# Minibinder variants against Campylobacter 3-hydroxydecanoyl-(ACP) dehydratase

The surface covered on this target, 3-hydroxydecanoyl-(ACP) dehydratase from Campylobacter, centred on an exposed β-strand edge with hydrophobic side chains along it and helices on either side. A 75-residue minibinder paired its first strand with that edge. Its first helix lay across the sheet and reached the target's C-terminal helix, while its second strand met the helix on the other side.

Target sequence: MSLGDYLPHGTAIIFIDEVLKFEDGRIKTKSVIKEDNKFLFGGKFAMHKTVEMMAQSLGIYDSKMRELKGMKFGLGFLLGSRKFEIFKPFLAAGDEVVIEAACSIQDASGFGVYDCELYVNGELGARATLNVLSPDEEYVKRILDE

Starting binder sequence: DEDERIVRLARKAFRRYRRRHADDPDMTFILGFWAPDENGQVDVLGIQEFPPSDDNDDELDAFLERILERLRRRR

A model of the two together, with the target as the first chain:
């Protein structure tokens, strides 16, 4: 358990520096791990915490898709991960992280499945399939009624 | 309160999702939230892993209270 997880400093933690590519069904982002990154403990950023960076990339994708559809960006959530694979144990300050996420399933209820790959200095560091729910109002009403 | 309704939806959906997929050895049950910050940028409010089955969801409820607290502070 990290002390940072329950001691918020009142500001958003922003990992993503740049969107390299955005299109329907796909986003590619870039980040460089800074020396003051809050997830560095003893100079090491545990690879499993990169789910935060994947989530932020998917949140950016969600925001851009809602804007294209004339919808308000709002709360979204992630419901699980399939095949979360780690190929490198840690990131360090100065590492260049590129995340590519591609939508493989998107249904009308707002449920989407995203195949995510994370590259560290050009080498695969982590891979996961993330399930995202960005529900519409009617779906929300049905779920709450059950 | 709209935020509270959405968080309640997420709780219900996540618990149902864990039950539906409890036997899948490849699943990791992670619940995470994002929302816009004051500048319109994506803010990941929190992400936490939970066991595939749960007779006691006290940790889930504590996590959701922290998410609600963060949403309230952004107003």
């Amino acid at each position: 358990m990290s002390l940072g997880d329950y001691l918020p400093h009142g500001t958003a933690i922003i990992f993503i520096d740049e969107v390299l590519k955005f299109e329907d069904g796909r986003i590619k982002t870039k980040s460089v791990i800074k020396e003051d990154n809050k997830f560095l403990f003893g100079g090491k950023f545990a690879m499993h915490k990169t789910v935060e960076m994947m989530a932020q990339s998917l949140g950016i994708y969600d925001s851009k898709m809602r804007e294209l559809k004339g919808m308000k960006f709002g709360l979204g959530f992630l419901l699980g991960s399939r095949k979360f694979e780690i190929f490198k144990p840690f990131l360090a300050a100065g590492d260049e992280v590129v995340i590519e996420a591609a939508c493989s399933i998107q249904d009308a209820s707002g449920f989407g499945v995203y195949d995510c790959e994370l590259y560290v200095n050009g080498e695969l560091g982590a891979r996961a399939t993330l399930n995202v729910l960005s529900p519409d109002e009617e779906y929300v009403k049905r779920i709450l009624d059950e | 309160d709209e935020d509270e309704r959405i968080v309640r939806l997420a709780r219900k959906a996540f618990r149902r999702y864990r039950r539906r997929h409890a036997d899948d050895p490849d699943m990791t049950f992670i619940l995470g939230f994002w929302a816009p910050d004051e500048n319109g940028q994506v803010d990941v409010l929190g992400i936490q892993e939970f066991p595939p089955s749960d007779d006691n969801d006290d940790e889930l409820d504590a996590f959701l209270e922290r998410i609600l607290e963060r949403l309230r502070r952004r107003r």

Nothing here was measured: the structures and effects on binding came from a prediction model and are, at best, reasonable estimates. Each step changed the current lead, meaning the best design up to that point.

## The first helix and the loop after it

Step 1, D26E in the binder's loop, left predicted binding about the same. Like the aspartate, Glu26 lay against target Lys83 and shared a backbone hydrogen bond with it. The longer side chain also formed a salt bridge with target Arg82, to no evident benefit.

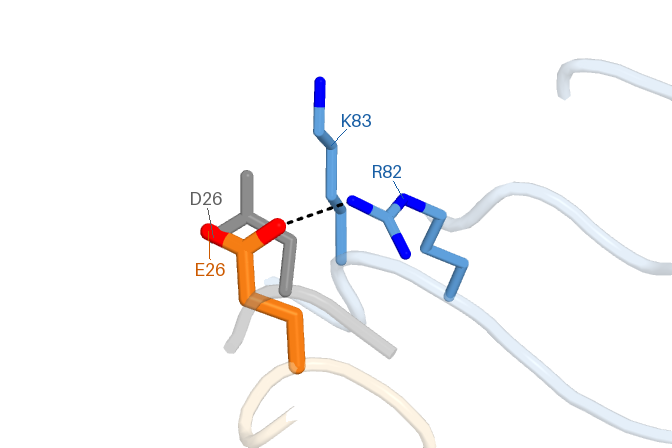
D26E beside target Arg82 and Lys83, with the old side chain in gray, the new one in orange and target residues in blue. The close-ups each come from a single predicted structure, whose polar contacts are dashed; the text goes by what most predictions agree on, which may be fewer bonds.

Step 2 placed L9R in the first helix, and predicted affinity held steady. Leu9 had touched target Phe77, Pro135, Val140, Ile143 and Leu144, of which arginine kept only Ile143 and Leu144. Its long aliphatic stem may have partly stood in for leucine.

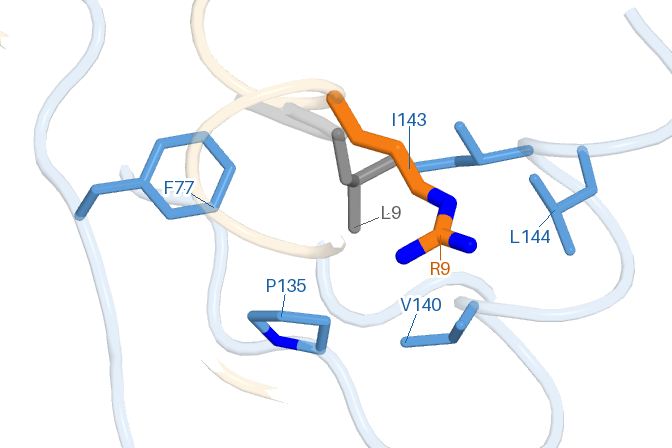
L9R with target Phe77, Pro135, Val140, Ile143 and Leu144.

In step 3, R5E reversed a charge one turn earlier, with neither a predicted gain nor a loss. Both residues merely grazed the target's C-terminal helix near Leu144, which probably explains the indifference to charge.

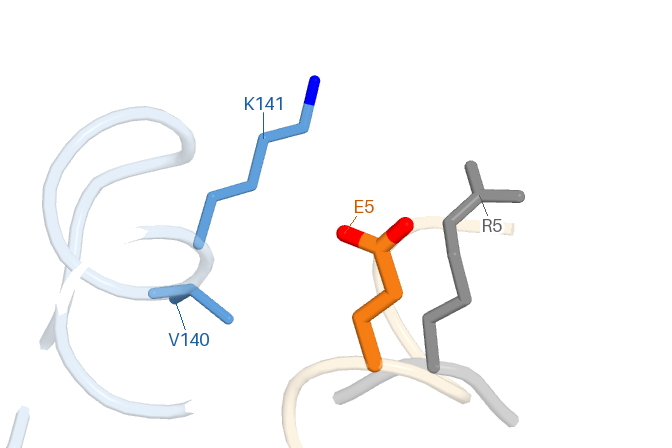
R5E near target Val140 and Lys141.

Step 4, A10Y in the same helix, was predicted to weaken binding. Ala10 had rested on target Phe77. Tyrosine also reached target Leu75 and Pro135 and hydrogen-bonded to the Leu75 backbone, but the binder shifted. Its Ile6 left target Leu75, and its backbone hydrogen bonds to target Gly80 and Lys83 broke. The ring was probably too large to fit without disturbing the strand pairing.

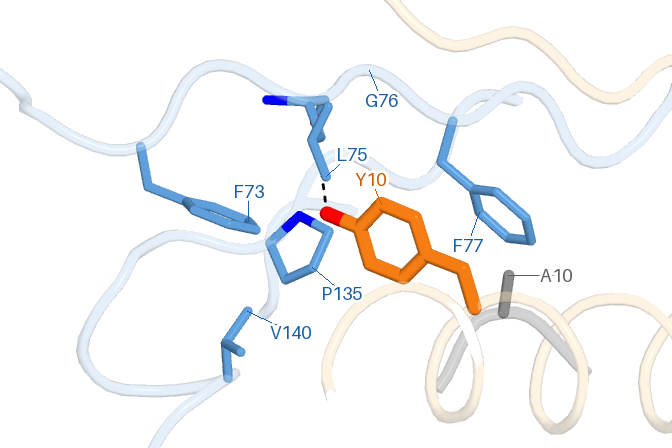
A10Y among target Leu75, Phe77, Pro135 and their neighbours.

Step 5 returned to the loop with D26S, which made little difference to predicted binding. Serine no longer nestled against target Lys83 but preserved the backbone hydrogen bond, suggesting that a negative charge was unnecessary here. The starting design remained the current lead.

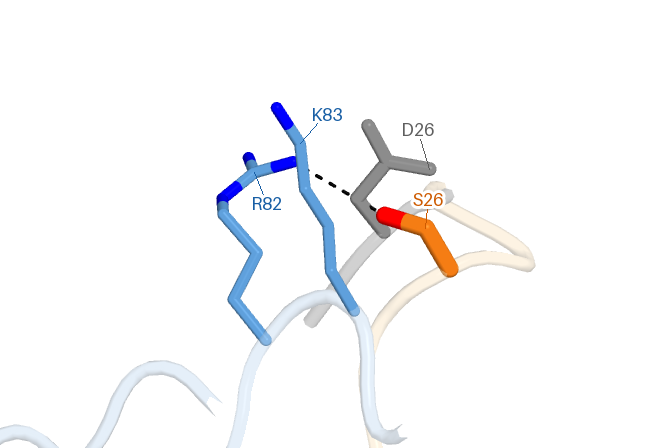
D26S beside target Arg82 and Lys83.

## The strands and their surroundings

With V44L in the second strand, step 6 brought a predicted gain and became the current lead. Val44 had sat against target Ala55 and Gln56, whereas the longer leucine reached Glu52 on the same helix. Elsewhere, binder Ile30 added a backbone hydrogen bond to target Leu79, and binder Tyr17 settled against target Phe111 and Asn131. The benefit may therefore have come from better seating of the whole binder.

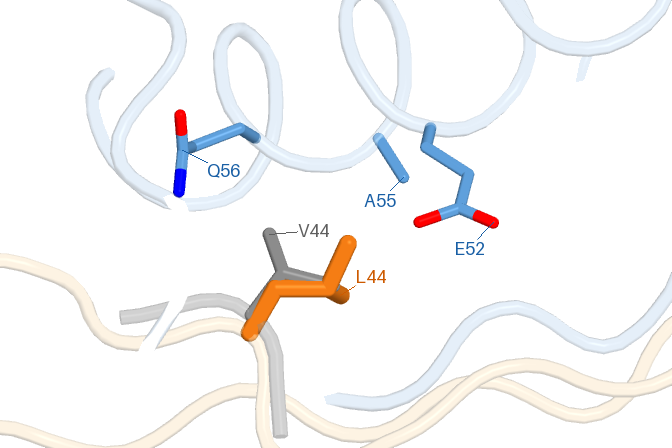
V44L against target Glu52, Ala55 and Gln56.

Step 7 combined L31V and W34Q in the first strand, and predicted affinity fell. Trp34 had filled a pocket lined by target Leu58, Gly59, Phe73 and Val132, among others, while hydrogen-bonding to Asp62. Glutamine kept the backbone bond to target Gly76 and found another hydrogen bond at the Ala55 backbone, but lost the ring's packing. Shortening binder Leu31 also removed its contact with target Phe77. The vacated pocket was a plausible cause, although the two changes were not tested separately.

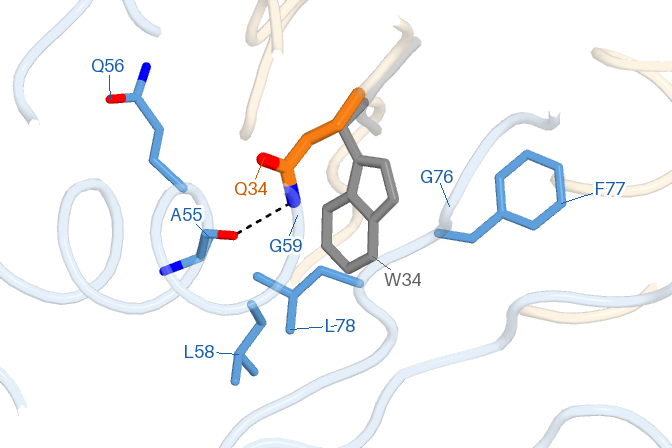
W34Q with target Ala55, Leu58, Gly59, Gly76 and nearby residues.

I30L, in step 8, was neutral for predicted binding. Either isomer at this first-strand position touched target Val51 and Leu78 and made a backbone hydrogen bond with Gly80. The bond to target Leu79 disappeared without apparent cost, so it was unlikely to explain step 6 by itself.

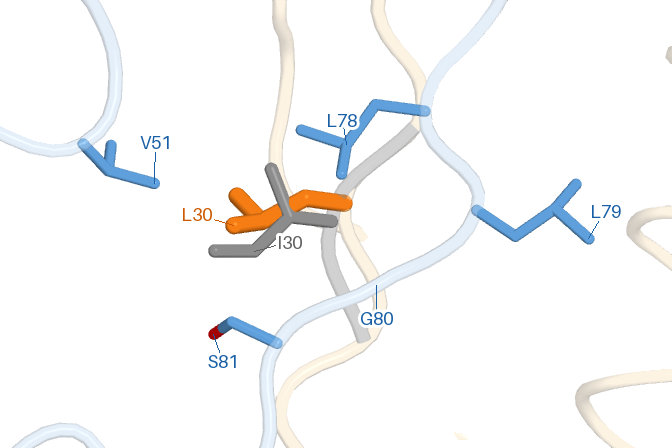
I30L between target Val51 and the strand from Leu78 to Ser81.

Step 9 paired F14A in the first helix with W34N in the first strand, for a predicted loss. Alanine gave up most of the contact that Phe14 had made with target Leu79. Asn34 touched target Gly59 and bonded to the Ala55 and Gly76 backbones, but was too small to fill the pocket. Either change could have contributed, though replacing Trp34 with a smaller polar residue was the feature shared with step 7.

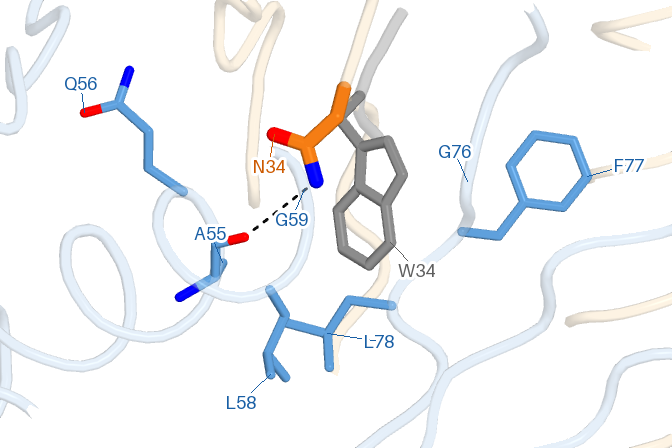
W34N with target Ala55, Leu58, Gly59, Gly76 and nearby residues.

## Back to the loop and the helix face

Step 10 put D26P in the loop and was predicted to impair binding. The packing and backbone hydrogen bond with target Lys83 vanished, leaving proline only brushing Ser81 and Arg82. The binder also moved, drawing its Trp34 away from target Leu58 and Phe73. Since glutamate and serine had been tolerated, proline's constrained backbone or missing amide hydrogen was a likelier cause than the lost charge.

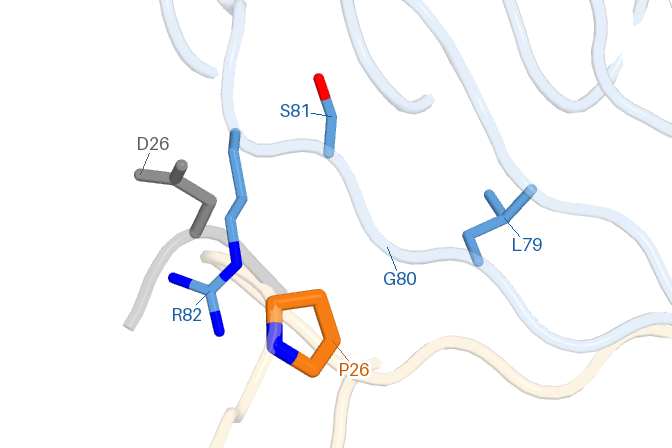
D26P near target Leu79 to Arg82, with the old binder laid onto the new pose.

After L9I in step 11, predicted affinity was essentially unchanged. Isoleucine stayed on target Val140 and Ile143 and exchanged Pro135 for Leu144. As with arginine earlier, this helix position seemed not to need leucine's exact shape.

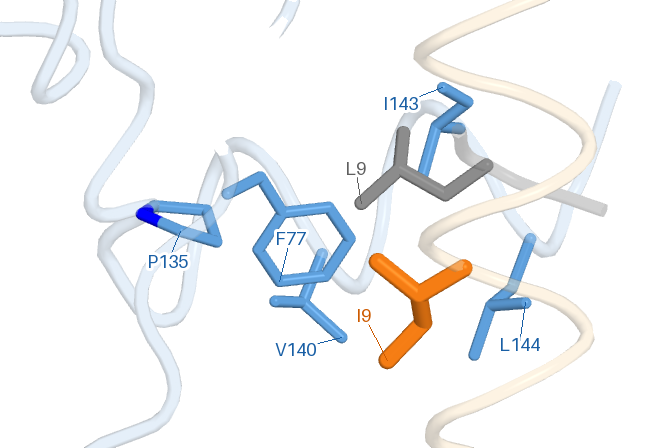
L9I with target Phe77, Pro135, Val140, Ile143 and Leu144.

Step 12 made Y17F in the first helix, and predicted affinity rose sharply. Tyr17 had touched target Leu79, Phe111 and Asn131 and hydrogen-bonded to Asn131. Phenylalanine kept only the packing against Leu79 and Asn131. Further along the helix, binder Leu9 regained target Phe77, and binder Lys12 lay against target Ile143 and bonded to its backbone. Burying a hydroxyl can cost more in lost hydration than its hydrogen bond repays, which may have applied here, but the contacts alone did not explain so large an effect. Y17F joined V44L in the current lead.

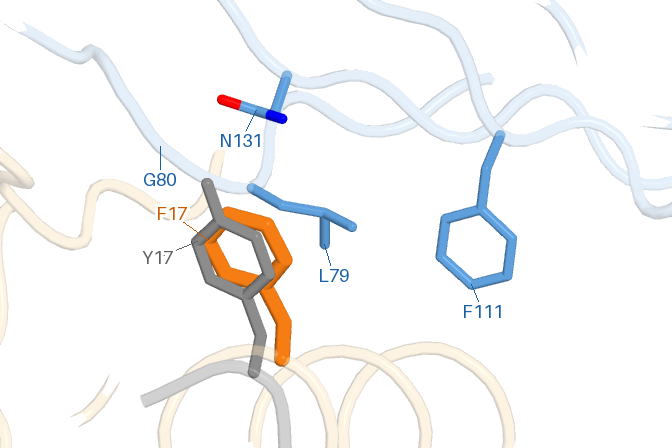
Y17F against target Leu79, Gly80, Phe111 and Asn131.

In step 13, A13V in the first helix and F33V in the first strand were together predicted to strengthen binding. Ala13 had scarcely reached target Leu133, while valine met both Leu133 and Leu79. At binder position 33, the smaller side chain kept target Phe77 and let go of Leu75. Filling a hydrophobic gap in one place and trimming bulk in another may have improved the fit, but neither change could be credited alone. Both were carried forward.

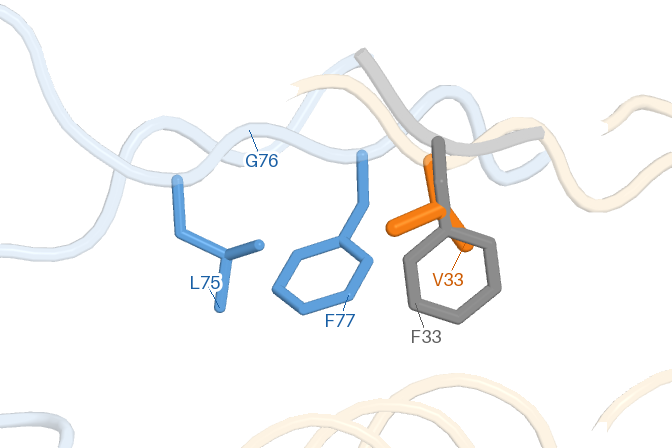
F33V beside target Leu75, Gly76 and Phe77.

## The rim of the interface

Step 14, P36S in the first strand, had no appreciable effect on predicted binding. Proline had leaned on target Phe73 and Gly74, whereas serine hydrogen-bonded to the Gly74 backbone. Binder Trp34 and Val42 also lost touch with target Phe73, so the new polar bonds may simply have offset the lost packing.

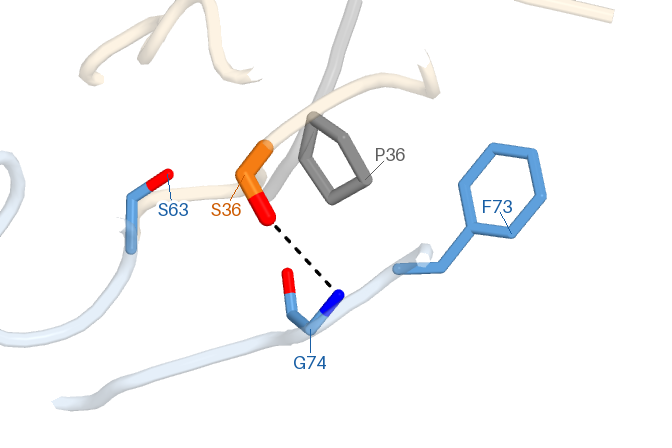
P36S near target Ser63, Phe73 and Gly74.

Step 15 introduced E49A in the second strand, and predicted affinity stayed level. Glutamate had made only a glancing contact with target Met1, and alanine made no consistent contact, so there was probably little to lose.

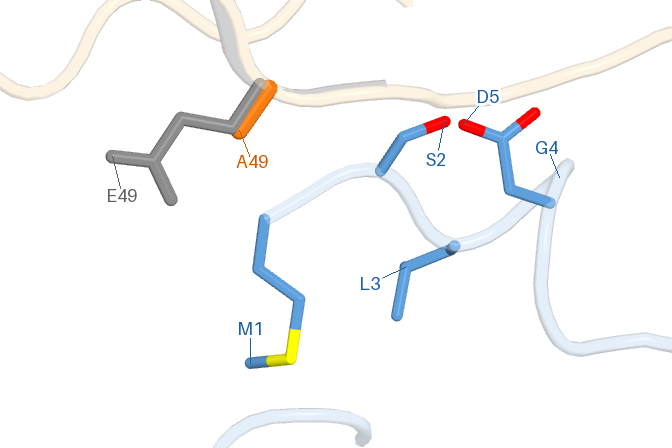
E49A near the target's N-terminal residues, Met1 to Asp5.

K12F in the first helix, step 16, left predicted binding much as it was. Phenylalanine still touched target Ile143 but lacked lysine's hydrogen bond to its backbone. A new salt bridge from binder Arg5 to target Glu146 and a hydrogen bond from binder Arg16 to target Tyr139 may have compensated. The current lead was retained.

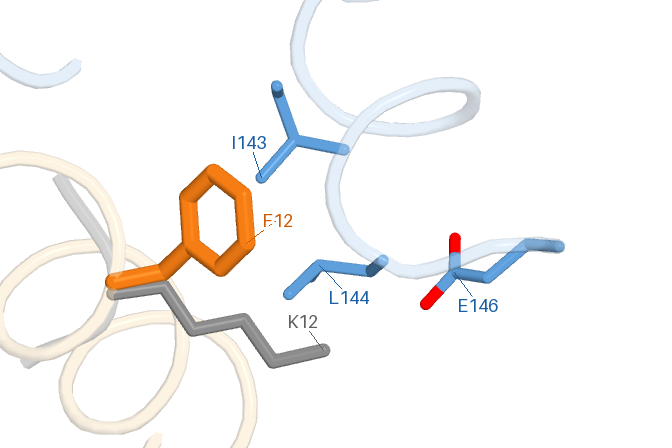
K12F beside target Ile143, Leu144 and Glu146.

## The interface as a whole

The best design was the one from step 13, carrying A13V, Y17F, F33V and V44L. Its predicted binding was far better than that of the starting design, and its interface was modelled with confidence.

Final binder sequence: DEDERIVRLARKVFRRFRRRHADDPDMTFILGVWAPDENGQVDLLGIQEFPPSDDNDDELDAFLERILERLRRRR

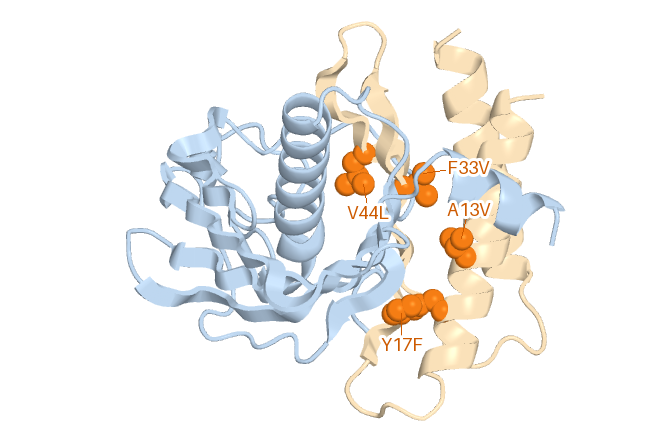
The final complex, with the target in pale blue, the binder in pale orange and side chains that differ from the start as orange spheres.

The predictions favored a binder that extended the target's sheet, with binder Thr28, Ile30, Gly32 and Trp34 making backbone hydrogen bonds along target Gly76 to Ser81. On one side of that pairing, they favored tryptophan in the pocket at position 34, leucine over valine at 44, and an aliphatic residue such as isoleucine or leucine at 30. On the other, they favored nonpolar side chains over target Phe77, Leu79 and Leu133: above all phenylalanine in place of tyrosine at binder position 17, along with a small residue at 10 and the valine pair at 13 and 33. Binder Phe14 also covered this patch, though its contribution was never isolated.

Binder positions 5, 9, 12, 36 and 49 tolerated the substitutions tried, and extra salt bridges at the rim brought no net predicted gain. The changes to avoid were a bulky ring at 10 and proline at 26, both of which displaced the modelled binder, and probably a smaller polar residue in place of Trp34.